# Substitutions in an antibody Fv against proteasome assembly chaperone 3

Target, proteasome assembly chaperone 3: MFTFLNVLLICLFLFQDRKKTMSTPPLIRSKQTEKSINGISTQVVCTEFSNYIFIVLTQYGKIGTLVSVTPDSRSGDISTPMFTTKVLLGKEEALTHVCAKNLATFVSQEAGNRPVLLGLALKDSSIEAIKAMKDVIKSCQVW

Starting Fv: VH: QVQLQESGPGLVKPSETLSLTCTVSGFSDSYYRLHWVRQAPGKGLEWLGVINPSRITNYNTPFTSRLTISVDTSKNQFSLKLSSVTAADTAVYYCARESHSGIDHWGQGTLVTVSS VL: EIVLTQSPDFQSVTPKEKVTITCRASQSIIFNLHWYQQKPDQSPKLLIKHMDDLLSGIPSRFSGSGSGTDFTLTINSLEAEDAATYYCQQDLSLPYTFGQGTKLEIK

Co-folded model of the target and the binder:
């Protein structure tokens, strides 16, 4: 389960640009939990990076569809939330965008408008399941 | 068993800084959000801001230049400072906790009057 | 910011009647709406979270419904103790916002 995070950390250090080494490696905070939601084993991993938050929410034990949730360039100035969701990898479905906005908008805002990278692999996308998943993400707060 | 109690002066002069403290007991979780909400006499509820366990704050837009929310975990306290107050800042001030969704625990509130 | 507009602002009601209060959001908040009760000189109390999830200890005469932009709080068979001001609140995005409130009084 942690192999992806370890590989990511190694890649970040090995492929830094040609400037001298960074003074310290980034502190990577990560929290994970597993919970049964409507009888389905659901795993949540939240990982904080300096420039984004990475969330994996899976009922298949794999990352699934990768979606970016990004504040609009004007979101800091206006009263309405302006967030763009984009499928980076996987099937493009309207339900994916609705779930991503619901699960990740507040995370981005609480994290100082950092974008959220969300891995979704859901068997159950009912409203009751999404309510429970939102609460689980809140309990895995690393931001 | 979570309990929140506001404390601070009930009277503040215009242009000064309103300063309140919330003492919290019964915390057992690491995933909570602490809110300040106010209510002007005879008016509705107004959300002021929040602080999370990582000490990241988010303030309501009209207050971003005047409001500071902070936490002192050694004293089980979190605080509100609102600078440059006017009579429009006269209100009951509540501290409150959100553990998952919905603000589920509220202090009893403290009235702060801004008057010369 | 997401504006929540409640209706009515004020309602005088007879005990045992059914009461409905509505909350309309300026944009879809999906199910991210909560209802609070505030009795005179008291702190707000969370009644319903996530549109329709009744909190433990809240009487079953309270219920919530809706979706997207239109939400309703229902009190079946009003009791005298339900005289209070009711607020809706959204947490889809920051800043959190409250409706302006609906005051219920006993006729």
């Amino acid at each position: 389960m942690f192999t992806f995070l370890n590989v990511l950390l190694i890649c970040l250090f090995l492929f830094q640009d040609r400037k001298k080494t960074m003074s310290t490696p980034p502190l990577i905070r990560s929290k994970q939990t597993e919970k049964s939601i409507n009888g389905i084993s659901t795993q949540v991993v939240c990982t904080e990076f300096s420039n984004y938050i990475f969330i994996v929410l899976t009922q298949y034990g794999k990352i699934g569809t990768l979606v970016s949730v990004t504040p609009d360039s004007r979101s800091g100035d206006i009263s309405t939330p302006m967030f763009t969701t984009k499928v980076l990898l996987g099937k493009e479905e309207a339900l994916t965008h609705v779930c991503a906005k619901n699960l990740a908008t507040f995370v981005s805002q609480e994290a100082g408008n950092r974008p959220v990278l969300l891995g979704l692999a859901l068997k159950d996308s009912s409203i009751e399941a999404i309510k429970a998943m939102k609460d689980v993400i809140k309990s895995c707060q690393v931001w | 068993q979570v309990q929140l109690q506001e404390s601070g002066p009930g009277l503040v002069k215009p242009s000064e800084t309103l300063s309140l403290t919330c003492t919290v007991s019964g915390f057992s979780d690491s995933y909570y959000r602490l809110h300040w909400v106010r209510q002007a006499p005879g008016k509705g509820l107004e959300w002021l801001g929040v602080i999370n366990p990582s000490r990241i704050t988010n303030y309501n837009t009209p207050f971003t230049s005047r409001l500071t929310i902070s936490v002192d975990t050694s004293k089980n306290q979190f605080s509100l400072k609102l600078s440059s107050v006017t009579a429009a800042d006269t209100a009951v001030y509540y501290c409150a906790r959100e553990s998952h969704s919905g603000i589920d625990h509220w202090g009893q509130g403290t009235l702060v009057t801004v008057s010369s | 910011e997401i504006v929540l507009t409640q209706s009515p602002d004020f309602q005088s009601v007879t005990p045992k009647e059914k009461v409905t209060i509505t909350c309309r959001a300026s944009q879809s908040i999906i199910f991210n709406l909560h209802w609070y009760q505030q009795k005179p000189d008291q702190s707000p109390k969370l009644l319903i979270k996530h549109m329709d999830d009744l909190l433990s200890g809240i009487p079953s005469r309270f219920s919530g419904s809706g979706s997207g932009t239109d939400f309703t709080l229902t009190i079946n068979s009003l009791e005298a103790e339900d005289a209070a001001t009711y607020y809706c609140q959204q947490d889809l995005s920051l800043p959190y916002t409250f409706g302006q409130g609906t005051k219920l009084e006993i006729k």

All structures and effects on binding are computed, and none has been tested experimentally.

## Trial 1: heavy R33->L, light Q27->Y

Heavy R33 (numbered sequentially along each chain) forms a salt bridge with target E110 and lies against K138, while light Q27 grazes target T80 and P81. Predicted binding strength for the variant is far lower than for the starting design. No reliable pose emerges, possibly because leucine cannot replace the salt bridge.

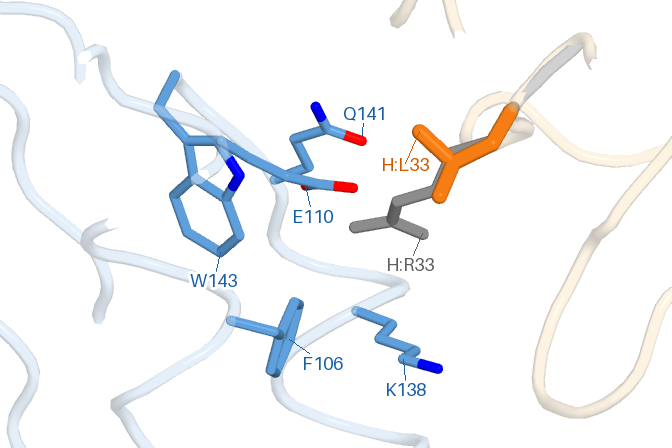
Heavy R33->L overlaid on the earlier pose near target E110 and K138, with the old side chain gray, the new one orange and target residues blue. These views use one predicted model apiece and draw its polar contacts as dashes; a bond that most other predictions lack is treated as absent in the text.

## Trial 2: heavy N52->D, light S93->T

Heavy N52 hydrogen-bonds to the backbone of target W143, and light S93 brushes target P81, T105 and Q109. With both changed, the modeled hold on the target is far looser. The Fv's placement is uncertain, although a new negative charge near target E110 may contribute.

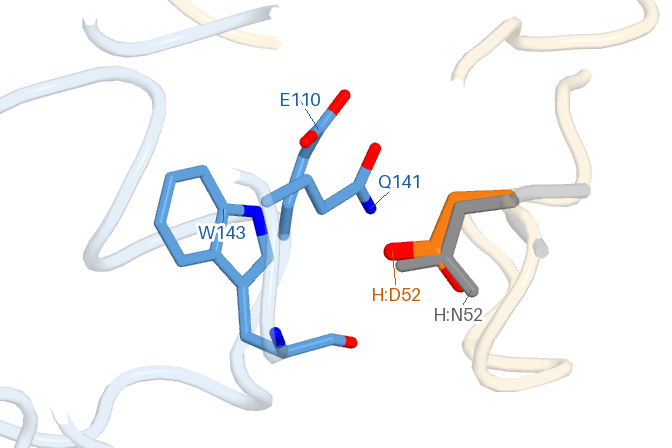
Heavy N52->D overlaid on the earlier pose near target E110 and W143.

## Trial 3: heavy Y31->H, heavy R33->H, light L92->D

Heavy Y31 rests on target K138 and S139, heavy R33 pairs with target E110, and light L92 makes only glancing contacts. Predicted affinity decreases sharply after these substitutions. No dependable pose remains, but mostly uncharged histidine is probably a poor replacement for arginine opposite a glutamate.

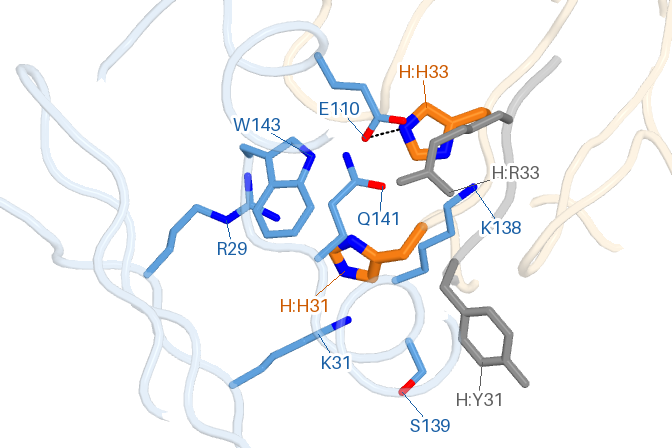
Heavy Y31->H and R33->H with target E110, K138 and S139.

## Trial 4: heavy P53->K, heavy H100->K

Heavy P53 skims target Q141, while heavy H100 contacts target D135 and hydrogen-bonds through its backbone to K138. Modeling suggests better binding, and the variant becomes the current lead.

Heavy K100 lies along target D135 and K138 and hydrogen-bonds to S139, whereas heavy K53 stays peripheral. Heavy Y31 gains contact with target E110, but heavy N52 and S101 lose hydrogen bonds to target W143 and D135, respectively. Lysine may suit the nearby aspartate, or removing proline may let its loop adjust.

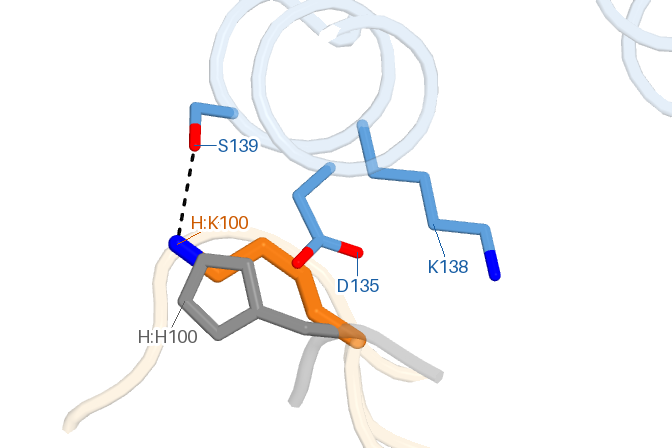
Heavy H100->K with target D135, K138 and S139.

## Trial 5: light S93->L

Light S93 scarcely reaches target T105 and Q109. Predicted binding strength with leucine is higher than for the current lead, and the substitution is kept. Light L93 settles against target P81 and F83, probably burying nonpolar surface that the short, polar serine leaves uncovered.

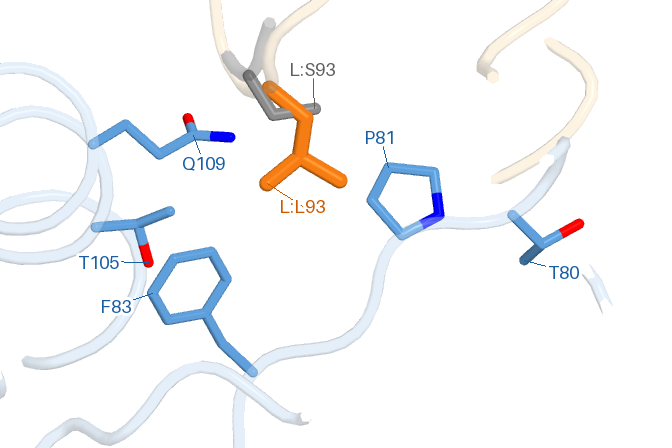
Light S93->L with target P81, F83, T105 and Q109.

## Trial 6: heavy Y31->R, light F31->T

Heavy Y31 now hydrogen-bonds to target E110 and packs against E110, K138 and Q141. Light F31 covers target N102, I127, I130 and K131. Replacing both leaves the computed hold much looser. No pose is well defined, plausibly because both chains lose aromatic packing.

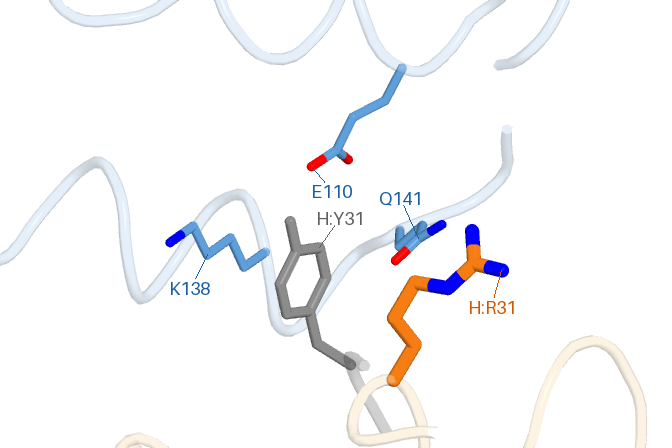
Heavy Y31->R with target E110, K138 and Q141.

## Trial 7: heavy S30->N, heavy Y31->K, light Q27->S

Heavy S30 grazes target S139 and Q141, heavy Y31 engages target E110, K138 and Q141, and light Q27 brushes target T80. Expected affinity decreases greatly relative to the current lead. The complex cannot be placed reliably, and tyrosine, the most engaged of the three, is the likeliest loss.

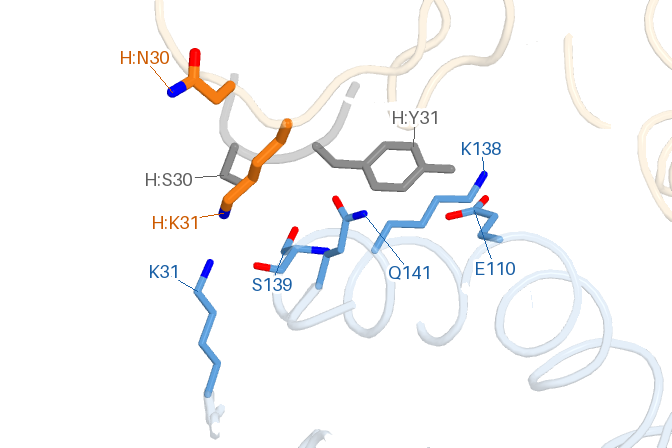
Heavy S30->N and Y31->K overlaid on the earlier pose near target E110, K138 and Q141.

## Trial 8: heavy S54->A, light N32->L

Heavy S54 hydrogen-bonds to the backbone of target W143, and light N32 to target N102 and K134. Calculation suggests far poorer binding. The pose is unresolved, but neither new side chain can form hydrogen bonds, which may explain the decline.

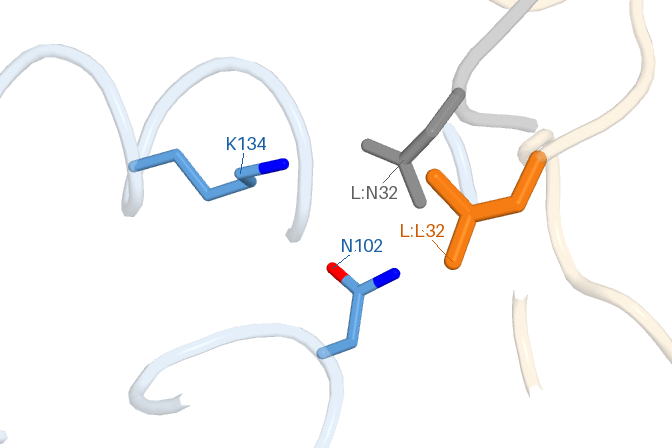
Light N32->L with target N102 and K134.

## Trial 9: heavy Y31->L

Here only heavy Y31, with its contacts to target E110, K138 and Q141, is replaced. Modeled binding strength is much lower than for the current lead. This single change leaves no credible pose, implying that hydrophobicity alone cannot stand in for tyrosine's ring and hydroxyl.

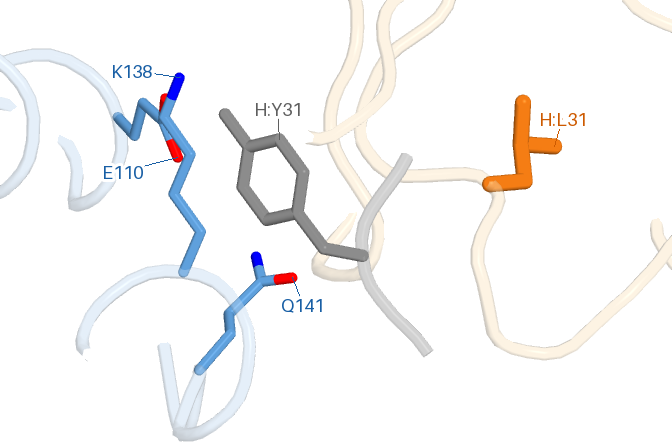
Heavy Y31->L overlaid on the earlier pose near target E110, K138 and Q141.

## Trial 10: heavy I56->T, light I30->F, light L94->T

Heavy I56 touches target A111, and light I30 touches target N102. Light L94 meets target Q109 through packing and a backbone hydrogen bond. The predicted hold becomes tighter, and all three substitutions are carried forward.

Light F30 spreads across target V98, K101 and N102. Light T94 keeps the leucine's contacts and adds a side-chain hydrogen bond to target Q109. Heavy T56 only skims target E110 and G112, and light E1 loses a backbone bond to target S79. Broader coverage of the helix and the added bond probably outweigh these losses, although no substitution is isolated.

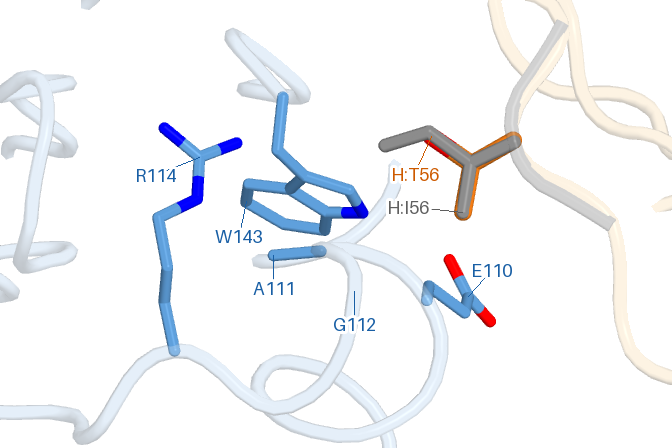
Heavy I56->T with target E110, A111 and G112.

## Trial 11: heavy K100->H

Heavy K100, which contacts target D135, K138 and S139, reverts to histidine. Predicted affinity is roughly maintained, and the current lead keeps lysine.

Heavy H100 makes only a backbone hydrogen bond to target K138, but gains elsewhere may compensate: heavy E98 pairs with target K138, and heavy N58 bonds to the backbone of target Q109. Lysine therefore seems dispensable in this background.

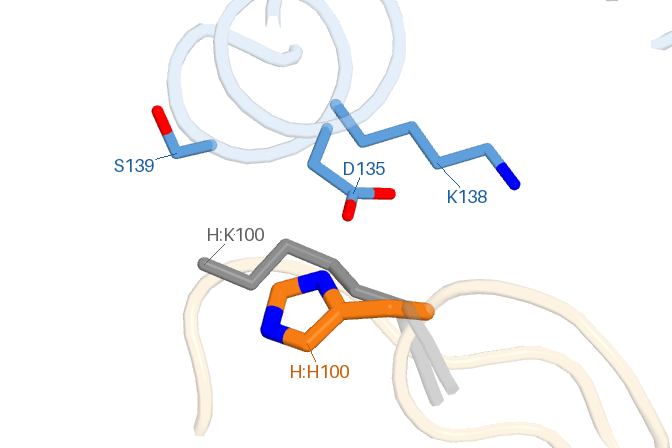
Heavy K100->H with target D135, K138 and S139.

## Trial 12: heavy Y31->F, heavy K100->H, light Q27->T

Heavy Y31 and K100 hydrogen-bond to target E110 and S139, respectively, and light Q27 grazes target I78, T80 and P81. Modeling these substitutions suggests poorer binding.

Heavy F31 retains packing only with target K138, heavy H100 again bonds through its backbone, and light T27 has no consistent partner. Light L92 also loses its backbone bond to target Q109. Since the histidine alone is tolerated, the missing tyrosine hydroxyl is a likely cause, though light T27 may contribute.

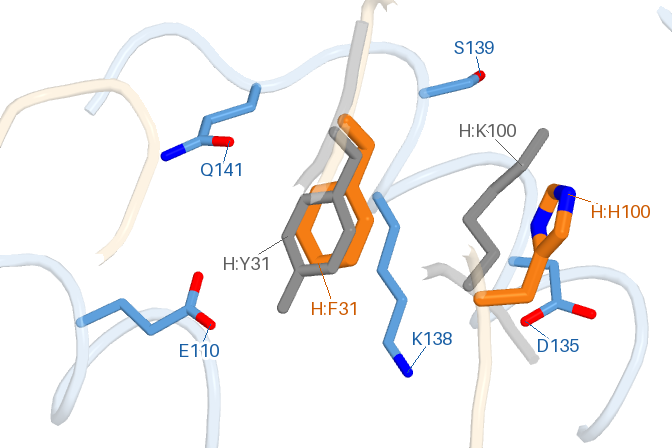
Heavy Y31->F and K100->H with target E110, D135 and K138.

## Trial 13: heavy S54->W, heavy T56->K

Heavy S54 bonds to the backbone of target W143, and heavy T56 lightly touches target E110 and G112. Computed binding strength is far below that of the current lead. No trustworthy pose results; tryptophan may crowd a site suited to a small hydrogen-bonding side chain.

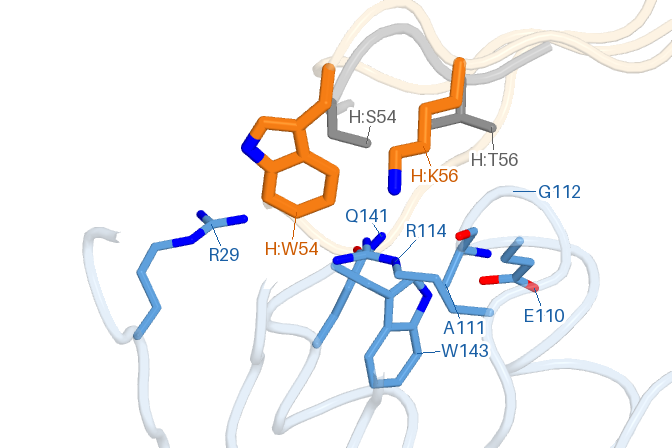
Heavy S54->W and T56->K overlaid on the earlier pose near target E110, G112 and W143.

## Trial 14: heavy Y31->D, heavy K100->Y, light N32->E

All three original residues form hydrogen bonds: heavy Y31 with target E110, heavy K100 with target S139, and light N32 with target N102 and K134. The expected hold after substitution is far looser.

The Fv shifts. Heavy D31 pairs with target K31, heavy Y100 rests on target D135, and light E32 pairs with target K134 but no longer bonds to N102. Light F30 loses target K101. The new salt bridges apparently fail to offset the disrupted contacts.

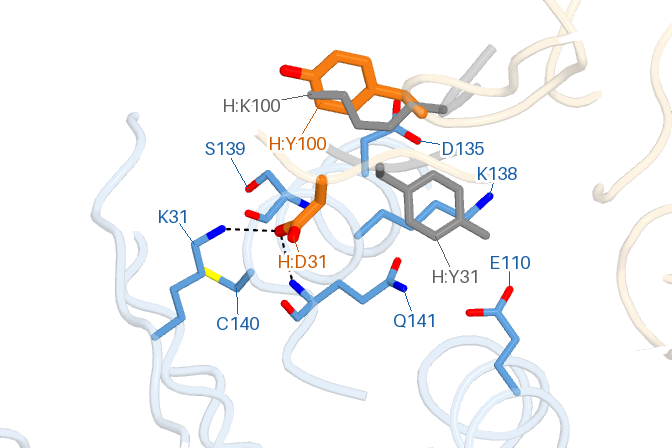
Heavy Y31->D and K100->Y with target K31, E110, D135 and Q141.

## Trial 15: light F31->W, light D52->Y

Light F31 sits among target N102, I127, I130, K131 and K134. Light D52 pairs with target K131 but lies near the like-charged E128. Predicted affinity decreases steeply when both are replaced. The geometry is uncertain, but the larger ring may fit poorly, and tyrosine cannot preserve the salt bridge.

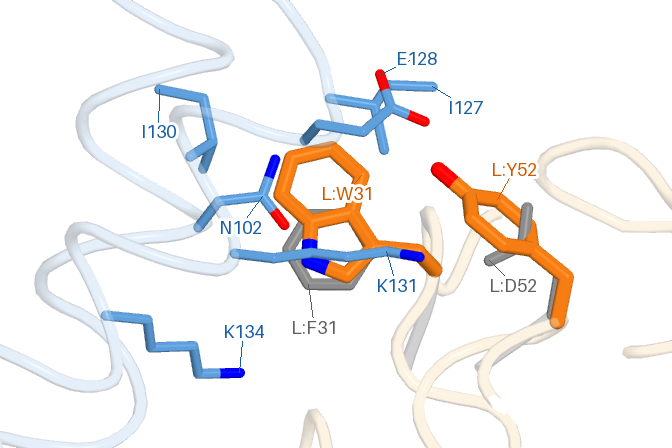
Light F31->W and D52->Y overlaid on the earlier pose near target I127, E128, I130 and K131.

## Trial 16: heavy S30->F, light F31->V, light L92->M

Heavy S30 brushes target S139 and Q141, light F31 covers the patch around target I130, and the backbone of light L92 bonds to target Q109. Calculation suggests much poorer binding.

In a shifted pose, heavy F30 and light V31 lack stable contacts, and light M92 grazes target K31 and Q32. Valine is probably too small to cover the patch that phenylalanine spans.

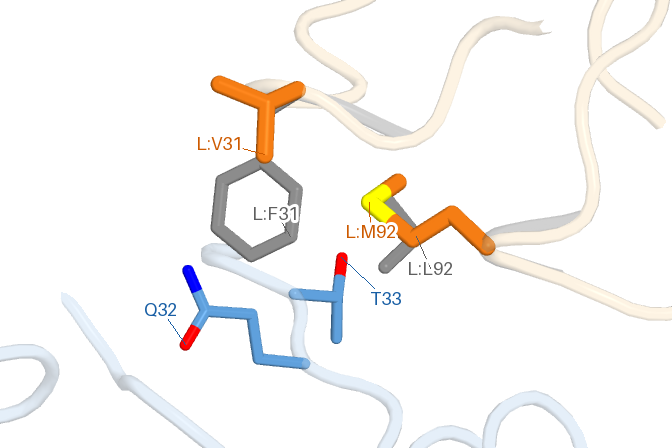
Light F31->V and L92->M near target Q32 and T33, with the earlier Fv overlaid on the new pose.

## Trial 17: heavy S30->Y, light F30->M, light F31->E

Heavy S30 skims target S139 and Q141, while light F30 and F31 cover the helices bearing target N102 and I130. Predicted binding strength is far lower than for the current lead. No clear pose forms, plausibly because both rings are lost and a charge faces the target isoleucines.

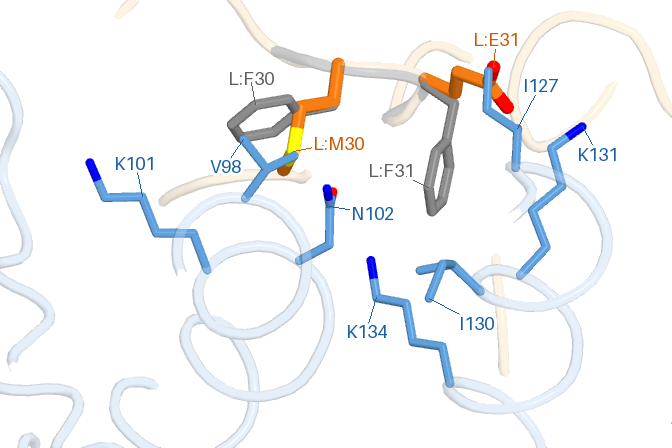
Light F30->M and F31->E overlaid on the earlier pose near target V98, N102, I127 and I130.

## Final design and target preferences

The best design, from trial 10, carries heavy P53->K, I56->T and H100->K with light I30->F, S93->L and L94->T. It is predicted to bind far better than the start, with a confidently modeled interface.

Final Fv: VH: QVQLQESGPGLVKPSETLSLTCTVSGFSDSYYRLHWVRQAPGKGLEWLGVINKSRTTNYNTPFTSRLTISVDTSKNQFSLKLSSVTAADTAVYYCARESKSGIDHWGQGTLVTVSS VL: EIVLTQSPDFQSVTPKEKVTITCRASQSIFFNLHWYQQKPDQSPKLLIKHMDDLLSGIPSRFSGSGSGTDFTLTINSLEAEDAATYYCQQDLLTPYTFGQGTKLEIK

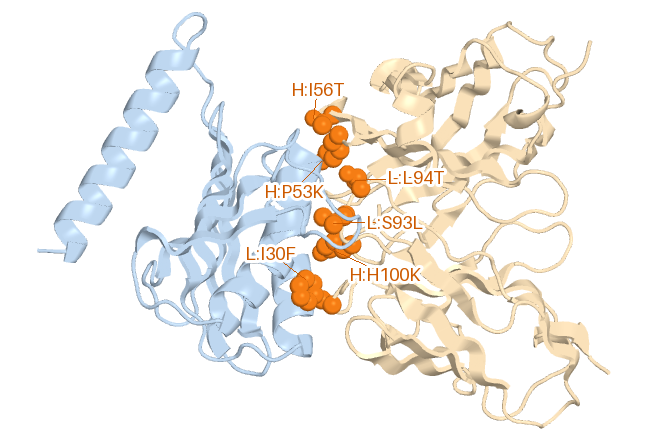
The final complex, with the target pale blue, the Fv pale orange and side chains that differ from the start as orange spheres.

On the light chain, the predictions favor phenylalanines at 30 and 31 against the target helices and leucine at 93 beside target M82 and F83. Polar contacts accompany this packing: light N32 bonds to target N102 and K134, light T94 bonds to target Q109, and light D52 and D53 pair with target K131.

On the heavy chain, they favor tyrosine at 31 and arginine at 33 around target E110, and a small polar residue at 54 for the backbone of target W143. Heavy position 100 accepts lysine or histidine.

The preferences for heavy Y31 and light L93 have single-substitution support, whereas the others rest on combined changes and modeled contacts. The predictions disfavor replacing heavy Y31 or light F31, removing the charge at heavy 33, and exchanging small hydrogen-bonding side chains for nonpolar or bulky ones at heavy 54 and light 32.